# Editing a minibinder against RadC

## The starting design

The target was the bacterial DNA repair protein RadC, possibly a single domain of it, and the binder was an 87-residue miniprotein. All structures and binding effects described here were predicted by a model, and experiments might show otherwise.

Target sequence: MKAIKQWQAEERPREKMATKGADALSNAELLAIILHTGDSGLTAVDLGRELIDLAGGSLKDLADMTPDKMTTLKGIGPAKAVTIAAAVELGKRIALDRCEELPRIYSSKAVADMMRPQMEGLLHEECWVLYLNRANRLIGKERISSGGVTSTVMDIKIIAKKAVEKLAGSIILLHNHPSGTVAPSAEDRRQTTALRKAVSLFDIDLMDHIIFGNSRYFSFCDEGI

Starting binder: DDDDDDFFIEYDAEDLEIVIEIMEDLLEDAEETADTEEARALIRFLRFLMRRVRRALENGGGRVHLSQEERQESAALFRLFDRSRNQ

Predicted complex (target, then binder):
């Protein structure tokens, strides 16, 4: 049974954004803030919803819409259409900036080369996680443990929570064997399976597990595991 | 048999022990937070899932299927809760 959508429709978008953050708002609510309308028979949220529908139902479609087409909606004149177009253009530039700054992960070798300075030469085990978005771009990296394996459940819980907080679509698990061997142990295999299922609770994929040792690496993904 | 079998995740008994610990930690966090709409929504969802998981473990078969929609709802609810407590 679906939640009743009406309990959210009467919340003021600006107030909701200030108290709960931008990601708590629907696309229509974000547009309502930008449109800043209060003089028609439609709420600003209703007008935002109709604009998305006119475009074709997605933000991608809205981004391709001309200002002239926007003005065919009652309540959106030239000034509002330009405001929407400016917001869309700024969003495109922000996305381009981020894509140019965020390394895209194409292979296990790319990951291994990037992380080798951190993972080689260690006299103890370290465990790191890379967080990727749905476009396979690196949005974060963190060291999860140092000095050996603690409780498997403890590490997995931390990784899962952080991945959700960062809006990750996938993660990559990394660790080193100070011995220099790169073959996964039985425990490495078990932890990999357990982590994969744990993060899947939040619809997040474990894309790979990479083990470093003596200037070499092992990739679970490359080996079909 | 449905068209979306690839979008389900099956958790067996071994998996469910880990998932229970994650859900118990989240439930404890949510219950300790001020009585917010975000915390209450997460608590309701977690309690629903935990009843299903515990029943599955008690029956000895220990299998639970989560659809992609359910897993996406988990992520959305947790994110809203985490943001609300960090302000």
């Amino acid at each position: 049974m679906k939640a009743i959508k009406q309990w959210q429709a009467e919340e003021r978008p600006r107030e909701k954004m200030a108290t709960k953050g931008a990601d708590a708002l629907s696309n229509a609510e974000l547009l309502a803030i930008i449109l800043h309308t209060g003089d028609s028979g439609l709420t600003a949220v209703d007008l935002g919803r109709e604009l998305i529908d006119l475009a074709g139902g997605s933000l991608k479609d809205l981004a391709d819409m001309t200002p002239d087409k926007m003005t065919t909606l009652k309540g959106i004149g030239p000034a509002k259409a330009v405001t929407i177009a400016a917001a869309v253009e700024l969003g495109k530039r922000i996305a381009l900036d981020r894509c140019e700054e965020l390394p895209r992960i194409y292979s296990s070798k790319a990951v291994a080369d990037m992380m080798r300075p951190q993972m080689e030469g260690l006299l103890h085990e370290e465990c790191w996680v890379l967080y990727l978005n749905r476009a396979n771009r690196l949005i974060g990296k963190e060291r999860i443990s140092s000095g050996g394996v603690t409780s498997t459940v403890m590490d997995i819980k931390i990784i899962a929570k952080k991945a959700v907080e960062k809006l990750a679509g996938s993660i990559i698990l990394l660790h080193n064997h100070p011995s220099g061997t790169v073959a996964p142990s039985a425990e490495d295999r078990r932890q990999t399976t357990a982590l994969r299922k744990a993060v899947s609770l939040f619809d997040i994929d474990l894309m790979d597990h990479i083990i470093f040792g003596n200037s070499r690496y092992f990739s679970f993904c490359d080996e079909g595991i | 048999d449905d068209d979306d079998d690839d979008f389900f995740i099956e958790y067996d008994a071994e998996d469910l022990e880990i998932v229970i610990e994650i859900m118990e930690d989240l439930l404890e966090d949510a219950e300790e937070t001020a009585d917010t709409e975000e915390a209450r929504a997460l608590i309701r969802f977690l309690r629903f899932l935990m009843r299903r998981v515990r029943r599955a473990l008690e029956n000895g078969g220990g299998r639970v299927h989560l659809s992609q929609e359910e897993r996406q709802e988990s992520a959305a609810l947790f994110r809203l809760f985490d943001r609300s407590r960090n302000q």

The binder lay across two target helices, one carrying Lys157, Lys161 and Val164, the other Lys197, Leu201 and Phe202. Its first strand ran beside target Lys197, held by hydrogen bonds from Glu10 and Tyr11. Binder helix 1 paired Asp15, Asp25 and Asp29 with target lysines and packed Ile22 and Leu26 against the surface. Binder helix 3 covered target Val164 and Phe202 and reached Asp203 in the following loop.

Each mutant was made from the best design so far, called the baseline, and compared with it.

## Around target Phe202 and Asp203

The first mutant changed leucine 26 to histidine in binder helix 1, where the leucine had packed against target Lys161 and Phe202. This was predicted to weaken binding, and the edit was dropped. His26 touched target Val164 instead, while binder Tyr11 and Arg71 lost contacts with target Leu201. A polar ring was probably a poorer cover for Phe202 than leucine.

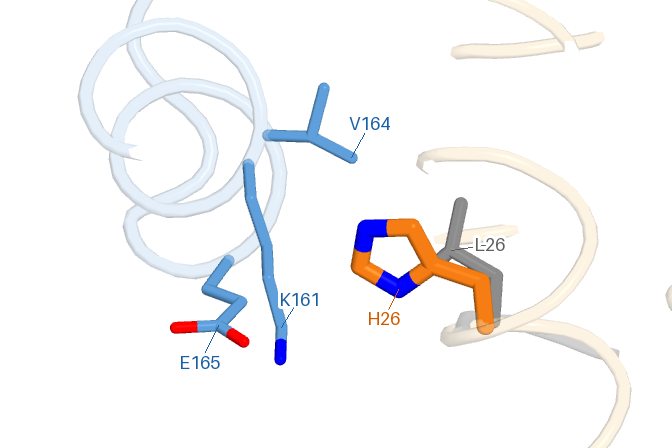
Leucine 26 to histidine near target Lys161, Val164 and Glu165, with the old side chain gray, the new one orange and target residues blue. Dashes in these pictures mark polar contacts in a single prediction; the text goes by what most predictions agree on, which may be fewer bonds.

In helix 3, serine 74 to phenylalanine replaced a small polar residue resting on target Phe202. Predicted affinity rose, and this mutant became the baseline. Phe74 packed on the same ring, and binder Phe78 gained contact with target Glu165. The larger, nonpolar side chain likely buried Phe202 better than a hydroxyl could.

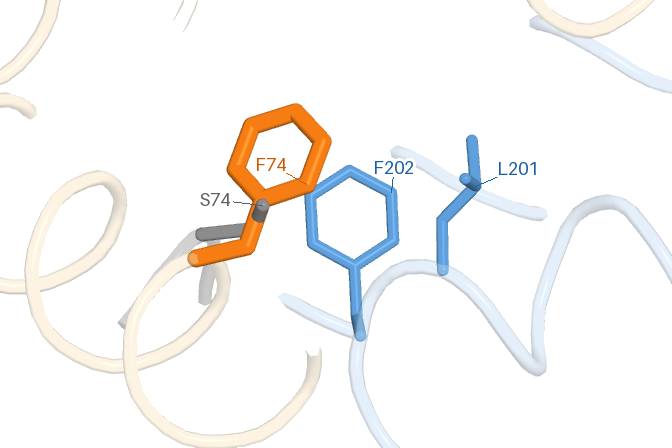
Serine 74 to phenylalanine beside target Leu201 and Phe202.

Arginine 71 to phenylalanine came together with alanine 75 to leucine. The arginine had packed on target Leu201 and formed a salt bridge with Asp203, while the alanine only grazed Phe202. The mutant was far less likely to bind, by the model, and was discarded. It could not be placed reliably on the target. Loss of the charge pair, crowding by the leucine, or both could have been responsible.

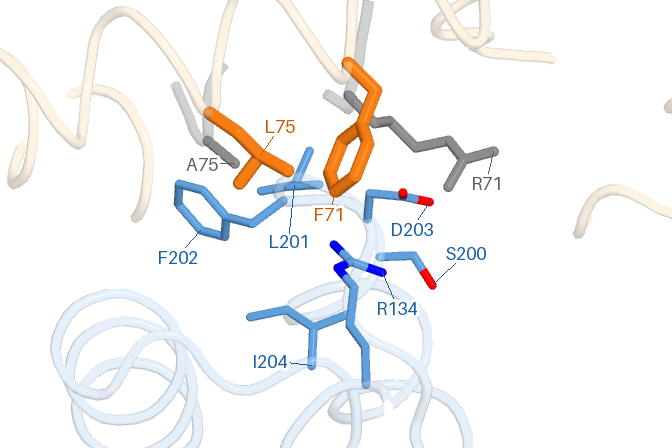
Arginine 71 to phenylalanine and alanine 75 to leucine, laid onto the baseline pose near target Leu201, Phe202 and Asp203.

The next mutant combined arginine 71 to histidine, again at the partner of target Asp203, with arginine 55 to alanine, at a helix 2 position with no stable target contact. The pair was predicted to be harmful and was not kept. His71 hydrogen-bonded to the backbone of target Leu201 and touched Asp203, but the salt bridge was gone. A shorter, mostly neutral side chain plausibly served the aspartate less well, though an indirect effect of Ala55 could not be excluded.

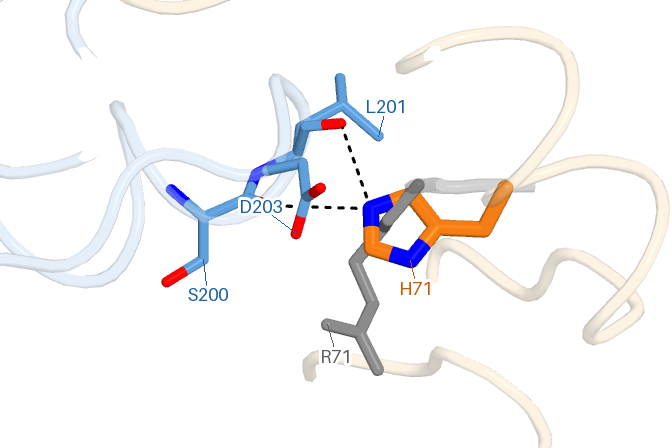
Arginine 71 to histidine near target Ser200, Leu201 and Asp203, with the old binder laid onto the new pose.

## Along the target helix from Lys157 to Glu165

Aspartate 25 to serine was paired with aspartate 82 to tyrosine. In the baseline, Asp25 formed a salt bridge with target Lys161, and Asp82, in helix 3, lightly brushed target Glu165. Together the edits were predicted to strengthen binding, and both entered the baseline. The pose shifted: Ser25 hydrogen-bonded to Lys161, and Tyr82 packed on target Val164 and Glu165. Binder Glu21 gained a salt bridge to target Lys157, and binder Phe78 reached Phe202. Trading an acid near Glu165 for a ring that could cover Val164 made chemical sense, but neither edit was tested alone.

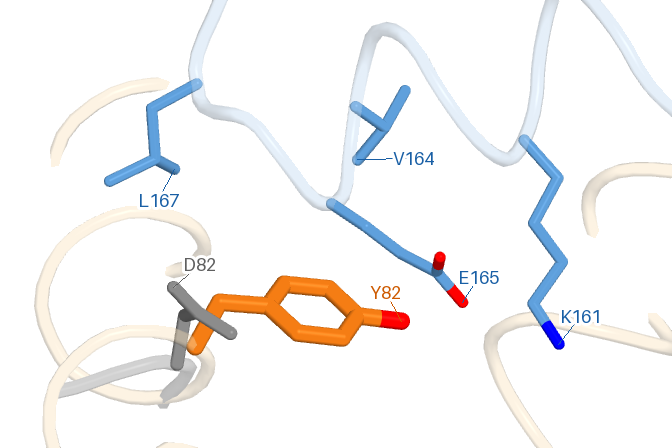
Aspartate 82 to tyrosine near target Val164, Glu165 and Leu167, with the old binder laid onto the new pose.

Leucine 26 to histidine was then tried on this baseline, where the leucine touched target Lys161, Val164 and Phe202. Predicted affinity stayed about level, and the leucine was retained. His26 kept Lys161 and Val164 but again missed Phe202. Binder Phe74 and Phe78 now both covered that ring, which may explain why the same edit cost less than before.

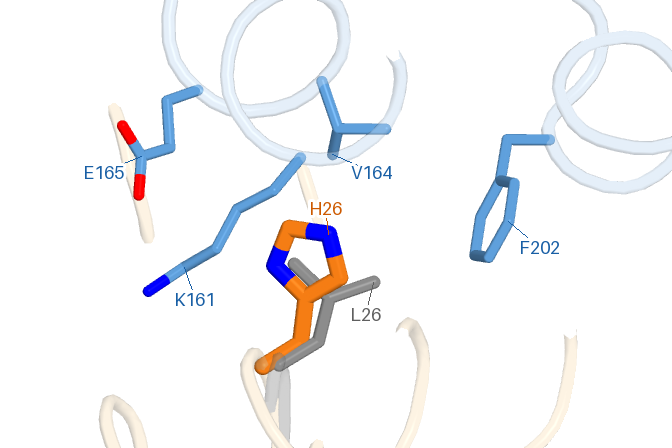
Leucine 26 to histidine among target Lys161, Val164, Glu165 and Phe202.

Two neighbors in helix 1 changed together, glutamate 21 to tyrosine and isoleucine 22 to tyrosine. The glutamate had paired with target Lys157, and the isoleucine had packed among Lys157, Ala160 and Phe202. Predicted affinity fell sharply, so the baseline stood. In a shifted pose, Tyr21 touched target Val153 and Tyr22 lay on Ile156, Lys157 and Phe202. The salt bridge and the Ala160 contact were both gone, and the two bulky rings may have displaced the helix.

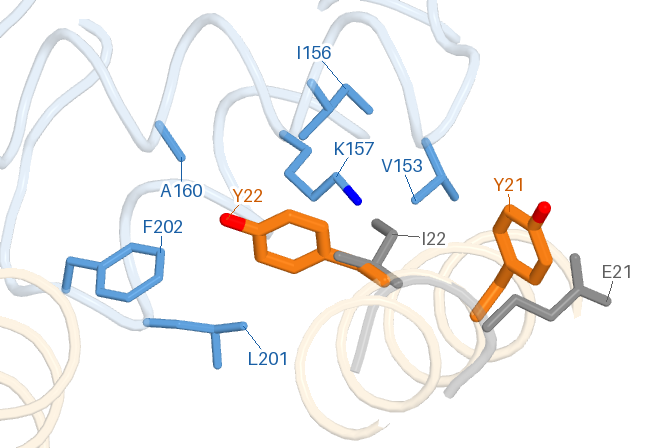
Glutamate 21 to tyrosine and isoleucine 22 to tyrosine near target Val153, Ile156, Lys157 and Phe202, with the old binder laid onto the new pose.

Isoleucine 22 to methionine altered only the residue lodged among target Lys157, Ala160 and Phe202. It was predicted to weaken binding greatly and was rejected. Met22 still touched Ala160 and Phe202, exchanging Lys157 for Lys161, so the contacts hardly explained the size of the loss. The site may prefer the compact, branched shape of isoleucine to a flexible chain.

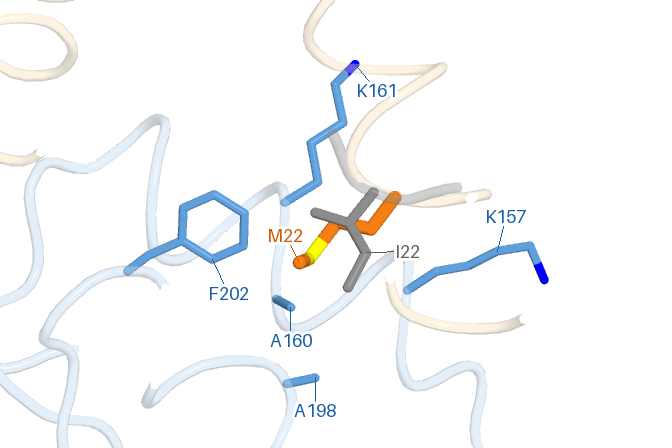
Isoleucine 22 to methionine among target Lys157, Ala160, Lys161 and Phe202.

## Binder helix 3 and the N-terminus

Leucine 77 to histidine changed a helix 3 residue that had no lasting contact with the target. The edit was predicted to be harmless but brought no gain, and it was not adopted. The histidine likewise stayed out of the interface.

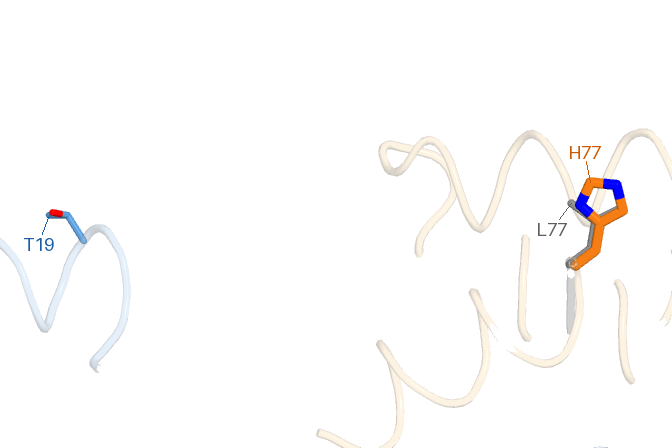
Leucine 77 to histidine, shown with target Thr19.

Aspartate 2 to proline fell in the binder's acidic N-terminal loop, also without a stable target contact. The mutant was about as likely to bind as the baseline, by the model, and was set aside. Pro2 found no partner either, and proline's backbone constraint probably mattered little outside a helix or strand.

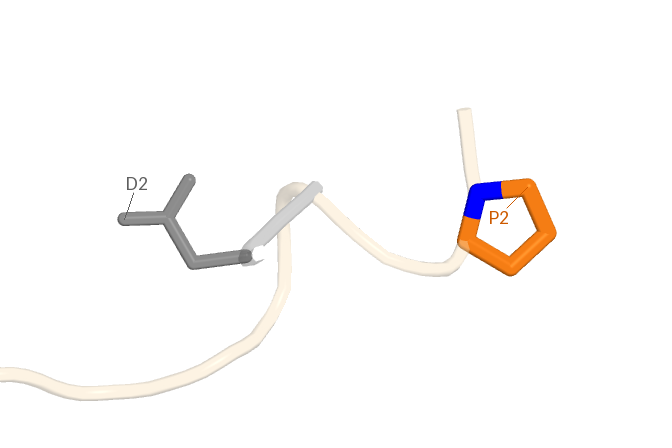
Aspartate 2 to proline, with the old binder laid onto the new pose and no target residue close enough to draw.

## The hydrophobic patch and its rim

One mutant carried valine 19 to glutamate and tyrosine 82 to glutamate. Binder Val19 had lain just within reach of target Ala198 and Leu201, and Tyr82 had packed on Val164 and Glu165. The combination was predicted to be very harmful and was discarded. No dependable pose emerged. In the baseline arrangement, one new acid would have faced nonpolar surface and the other a like charge, and either could have been costly.

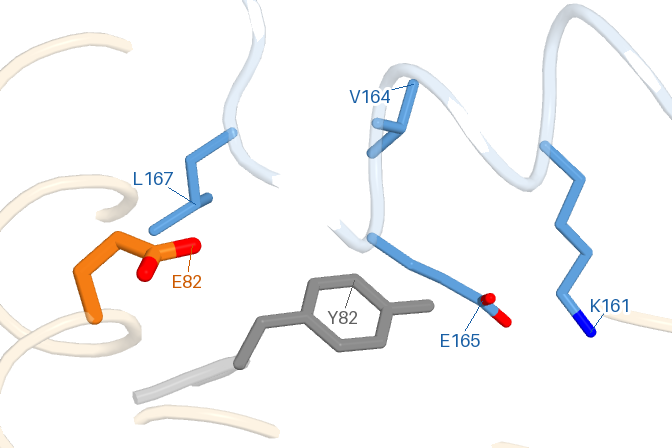
Tyrosine 82 to glutamate, laid onto the baseline pose near target Val164, Glu165 and Leu167.

Tyrosine 11 to alanine accompanied isoleucine 22 to tryptophan. The tyrosine had packed on target Lys197 and hydrogen-bonded to its backbone, while the isoleucine sat against Lys157, Ala160 and Phe202. Predicted affinity fell steeply, and neither edit was kept. Here too the model could not settle on a binding arrangement. Alanine removed a ring that likely anchored the strand, and tryptophan was probably too large for its site, but their effects could not be separated.

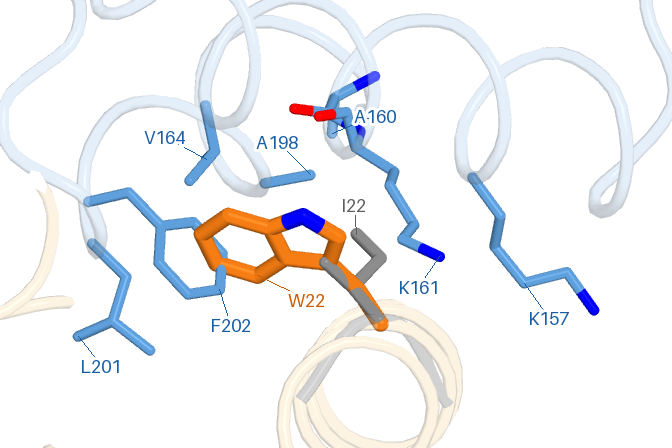
Isoleucine 22 to tryptophan, laid onto the baseline pose among target Lys157, Ala160, Leu201 and Phe202.

Arginine 79 to glutamine altered a helix 3 residue lying against target Leu167. Predicted binding was essentially unchanged, and the arginine stayed. Gln79 made the same contact, which suggested that the packing did not depend on a positive charge.

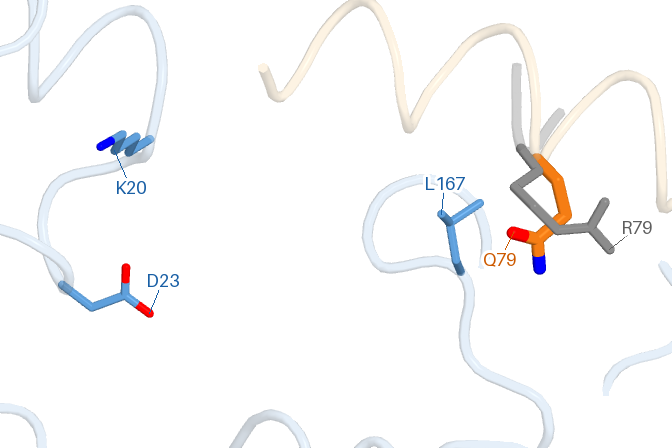
Arginine 79 to glutamine near target Lys20, Asp23 and Leu167.

Glutamate 14 to tyrosine and aspartate 29 to arginine were introduced together in helix 1. Glu14 had skimmed target Arg190, and Asp29 had formed a salt bridge with Lys161 while lying close to the like-charged Glu165. The mutant was much less likely to bind, by the model, and was dropped. Tyr14 packed on and hydrogen-bonded to Arg190, and Arg29 paired with Glu165. However, the Lys161 bridge disappeared, binder Phe78 left target Phe202, and Tyr82 left Val164. The new polar pairs apparently did not make up for the disturbed packing.

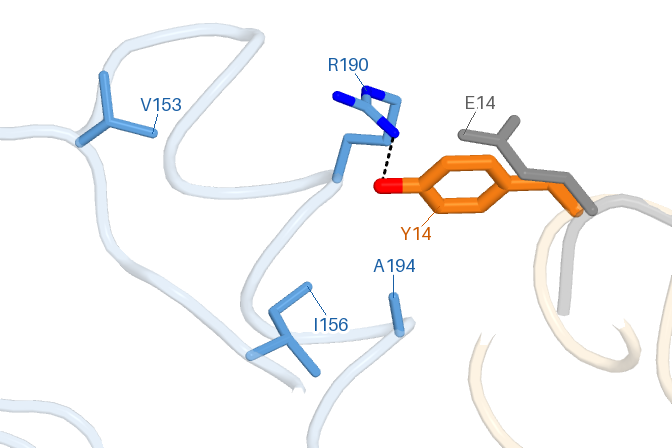
Glutamate 14 to tyrosine near target Val153, Ile156, Arg190 and Ala194.

Isoleucine 18 to methionine was combined with serine 25 to glycine. The isoleucine had packed on target Val153 and Ile156, and the serine had hydrogen-bonded to Lys161. These edits were predicted to weaken binding, leaving the baseline in place. Met18 touched target Ile156 and Lys157, Gly25 made only faint contact with Lys161, and binder Phe78 lost Phe202. Glycine removed the hydroxyl and may have loosened the helix, although the methionine could also have contributed.

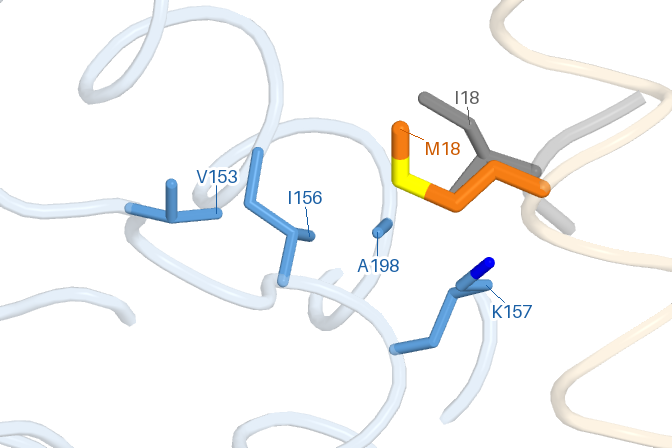
Isoleucine 18 to methionine near target Val153, Ile156, Lys157 and Ala198.

## Around target Lys197 and Leu201

Tyrosine 11 to lysine was made alongside leucine 49 to tyrosine. Tyr11 had held target Lys197, and Leu49, in helix 2, had packed on Leu201. The pair was predicted to be severely harmful and was rejected. Neither new residue kept a stable contact, and binder Ile9 and Glu10 also let go of the target. A lysine facing Lys197 may have repelled the strand, though the bulkier Tyr49 could have shared the blame.

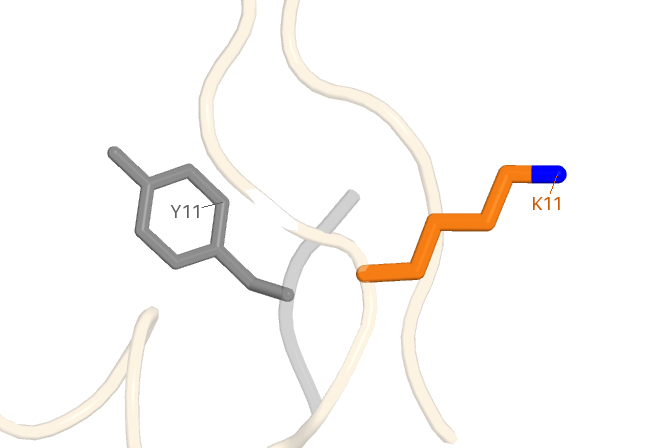
Tyrosine 11 to lysine, with the old binder laid onto the new pose and no target residue near enough to draw.

Glutamate 69 to histidine changed a helix 3 position with no persistent target contact. Predicted affinity neither rose nor fell appreciably, and the edit was not carried forward. His69 also remained unengaged.

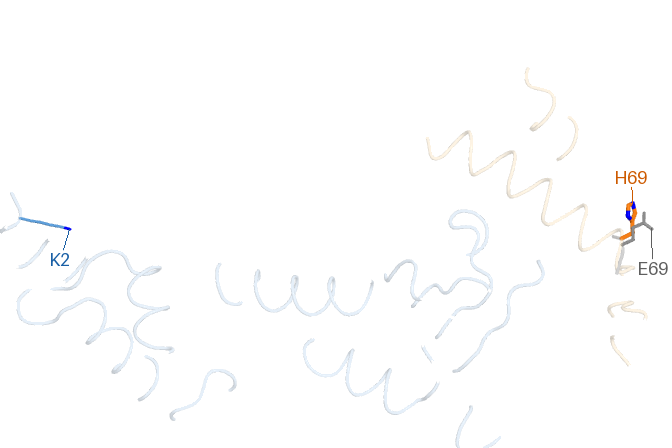
Glutamate 69 to histidine, shown with target Lys2.

Isoleucine 9 to threonine was paired with phenylalanine 74 to leucine. Ile9 had packed on target Lys197 and Ser200, and Phe74 on Phe202. The edits were predicted to be helpful, and the mutant became the baseline. Thr9 kept only Lys197, while Leu74 lightly touched target Leu201 and Phe202. Binder Leu66 took over from Leu49 on Leu201, and binder Arg83 reached target Leu167. Threonine suits a strand and a partly polar rim, and the smaller leucine may have let its neighbors settle. Still, the contacts did not clearly explain the gain, and neither edit could be credited alone.

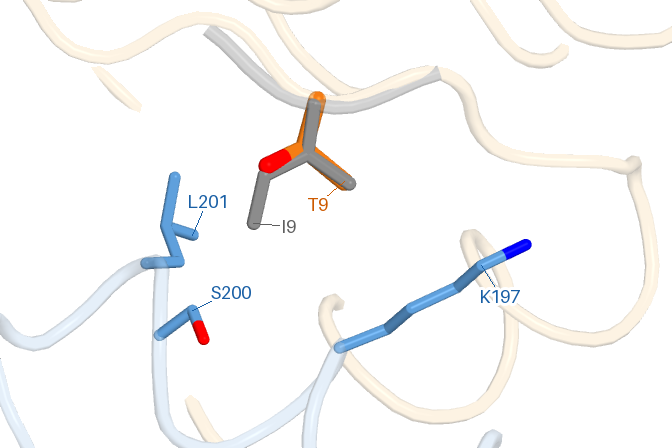
Isoleucine 9 to threonine near target Lys197, Ser200 and Leu201.

## The resulting interface

That mutant was the best design overall. It differed from the start by isoleucine 9 to threonine, aspartate 25 to serine, serine 74 to leucine and aspartate 82 to tyrosine. By the model it was far more likely to bind than the starting design, and its interface was predicted with confidence.

Final binder: DDDDDDFFTEYDAEDLEIVIEIMESLLEDAEETADTEEARALIRFLRFLMRRVRRALENGGGRVHLSQEERQELAALFRLFYRSRNQ

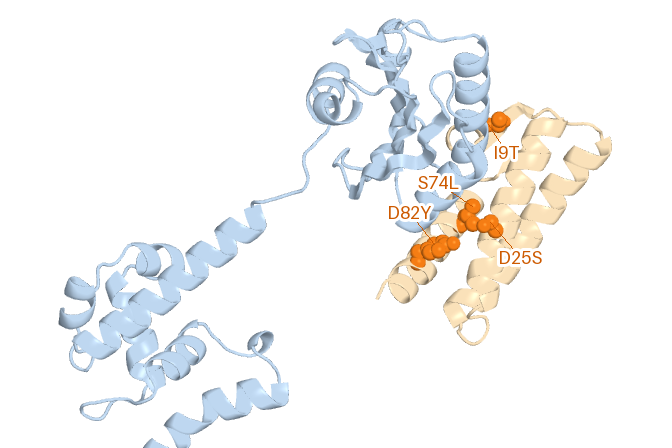
The whole final complex, with the target pale blue, the binder pale orange and side chains that differ from the start as orange spheres.

## What RadC wants from a binder

The predictions favored nonpolar cover over target Ala160, Val164, Leu201 and Phe202, supplied by binder Phe7, Ile22, Met23, Leu26, Leu66 and Phe78. Isoleucine at binder position 22 had the clearest support, since even methionine was predicted to be very harmful. Position 74 appeared in improved designs as phenylalanine or leucine, and tyrosine at 82 extended the cover toward target Leu167.

Around that patch, the favored designs met target charges with complementary groups: binder Asp15 with Lys197, Glu21 with Lys157, Ser25 and Asp29 with Lys161, and Arg71 with Asp203. They also kept the strand against target Lys197 through the backbone of Glu10 and the ring of Tyr11.

The predictions disfavored mutants that put bulky rings at binder position 22, replaced Tyr11 or Arg71, reversed the charge at 29, introduced glycine at 25, or placed glutamates at 19 and 82. These edits all came in pairs, so each warning remained provisional. Single edits at binder positions 2, 69, 77 and 79 made little predicted difference.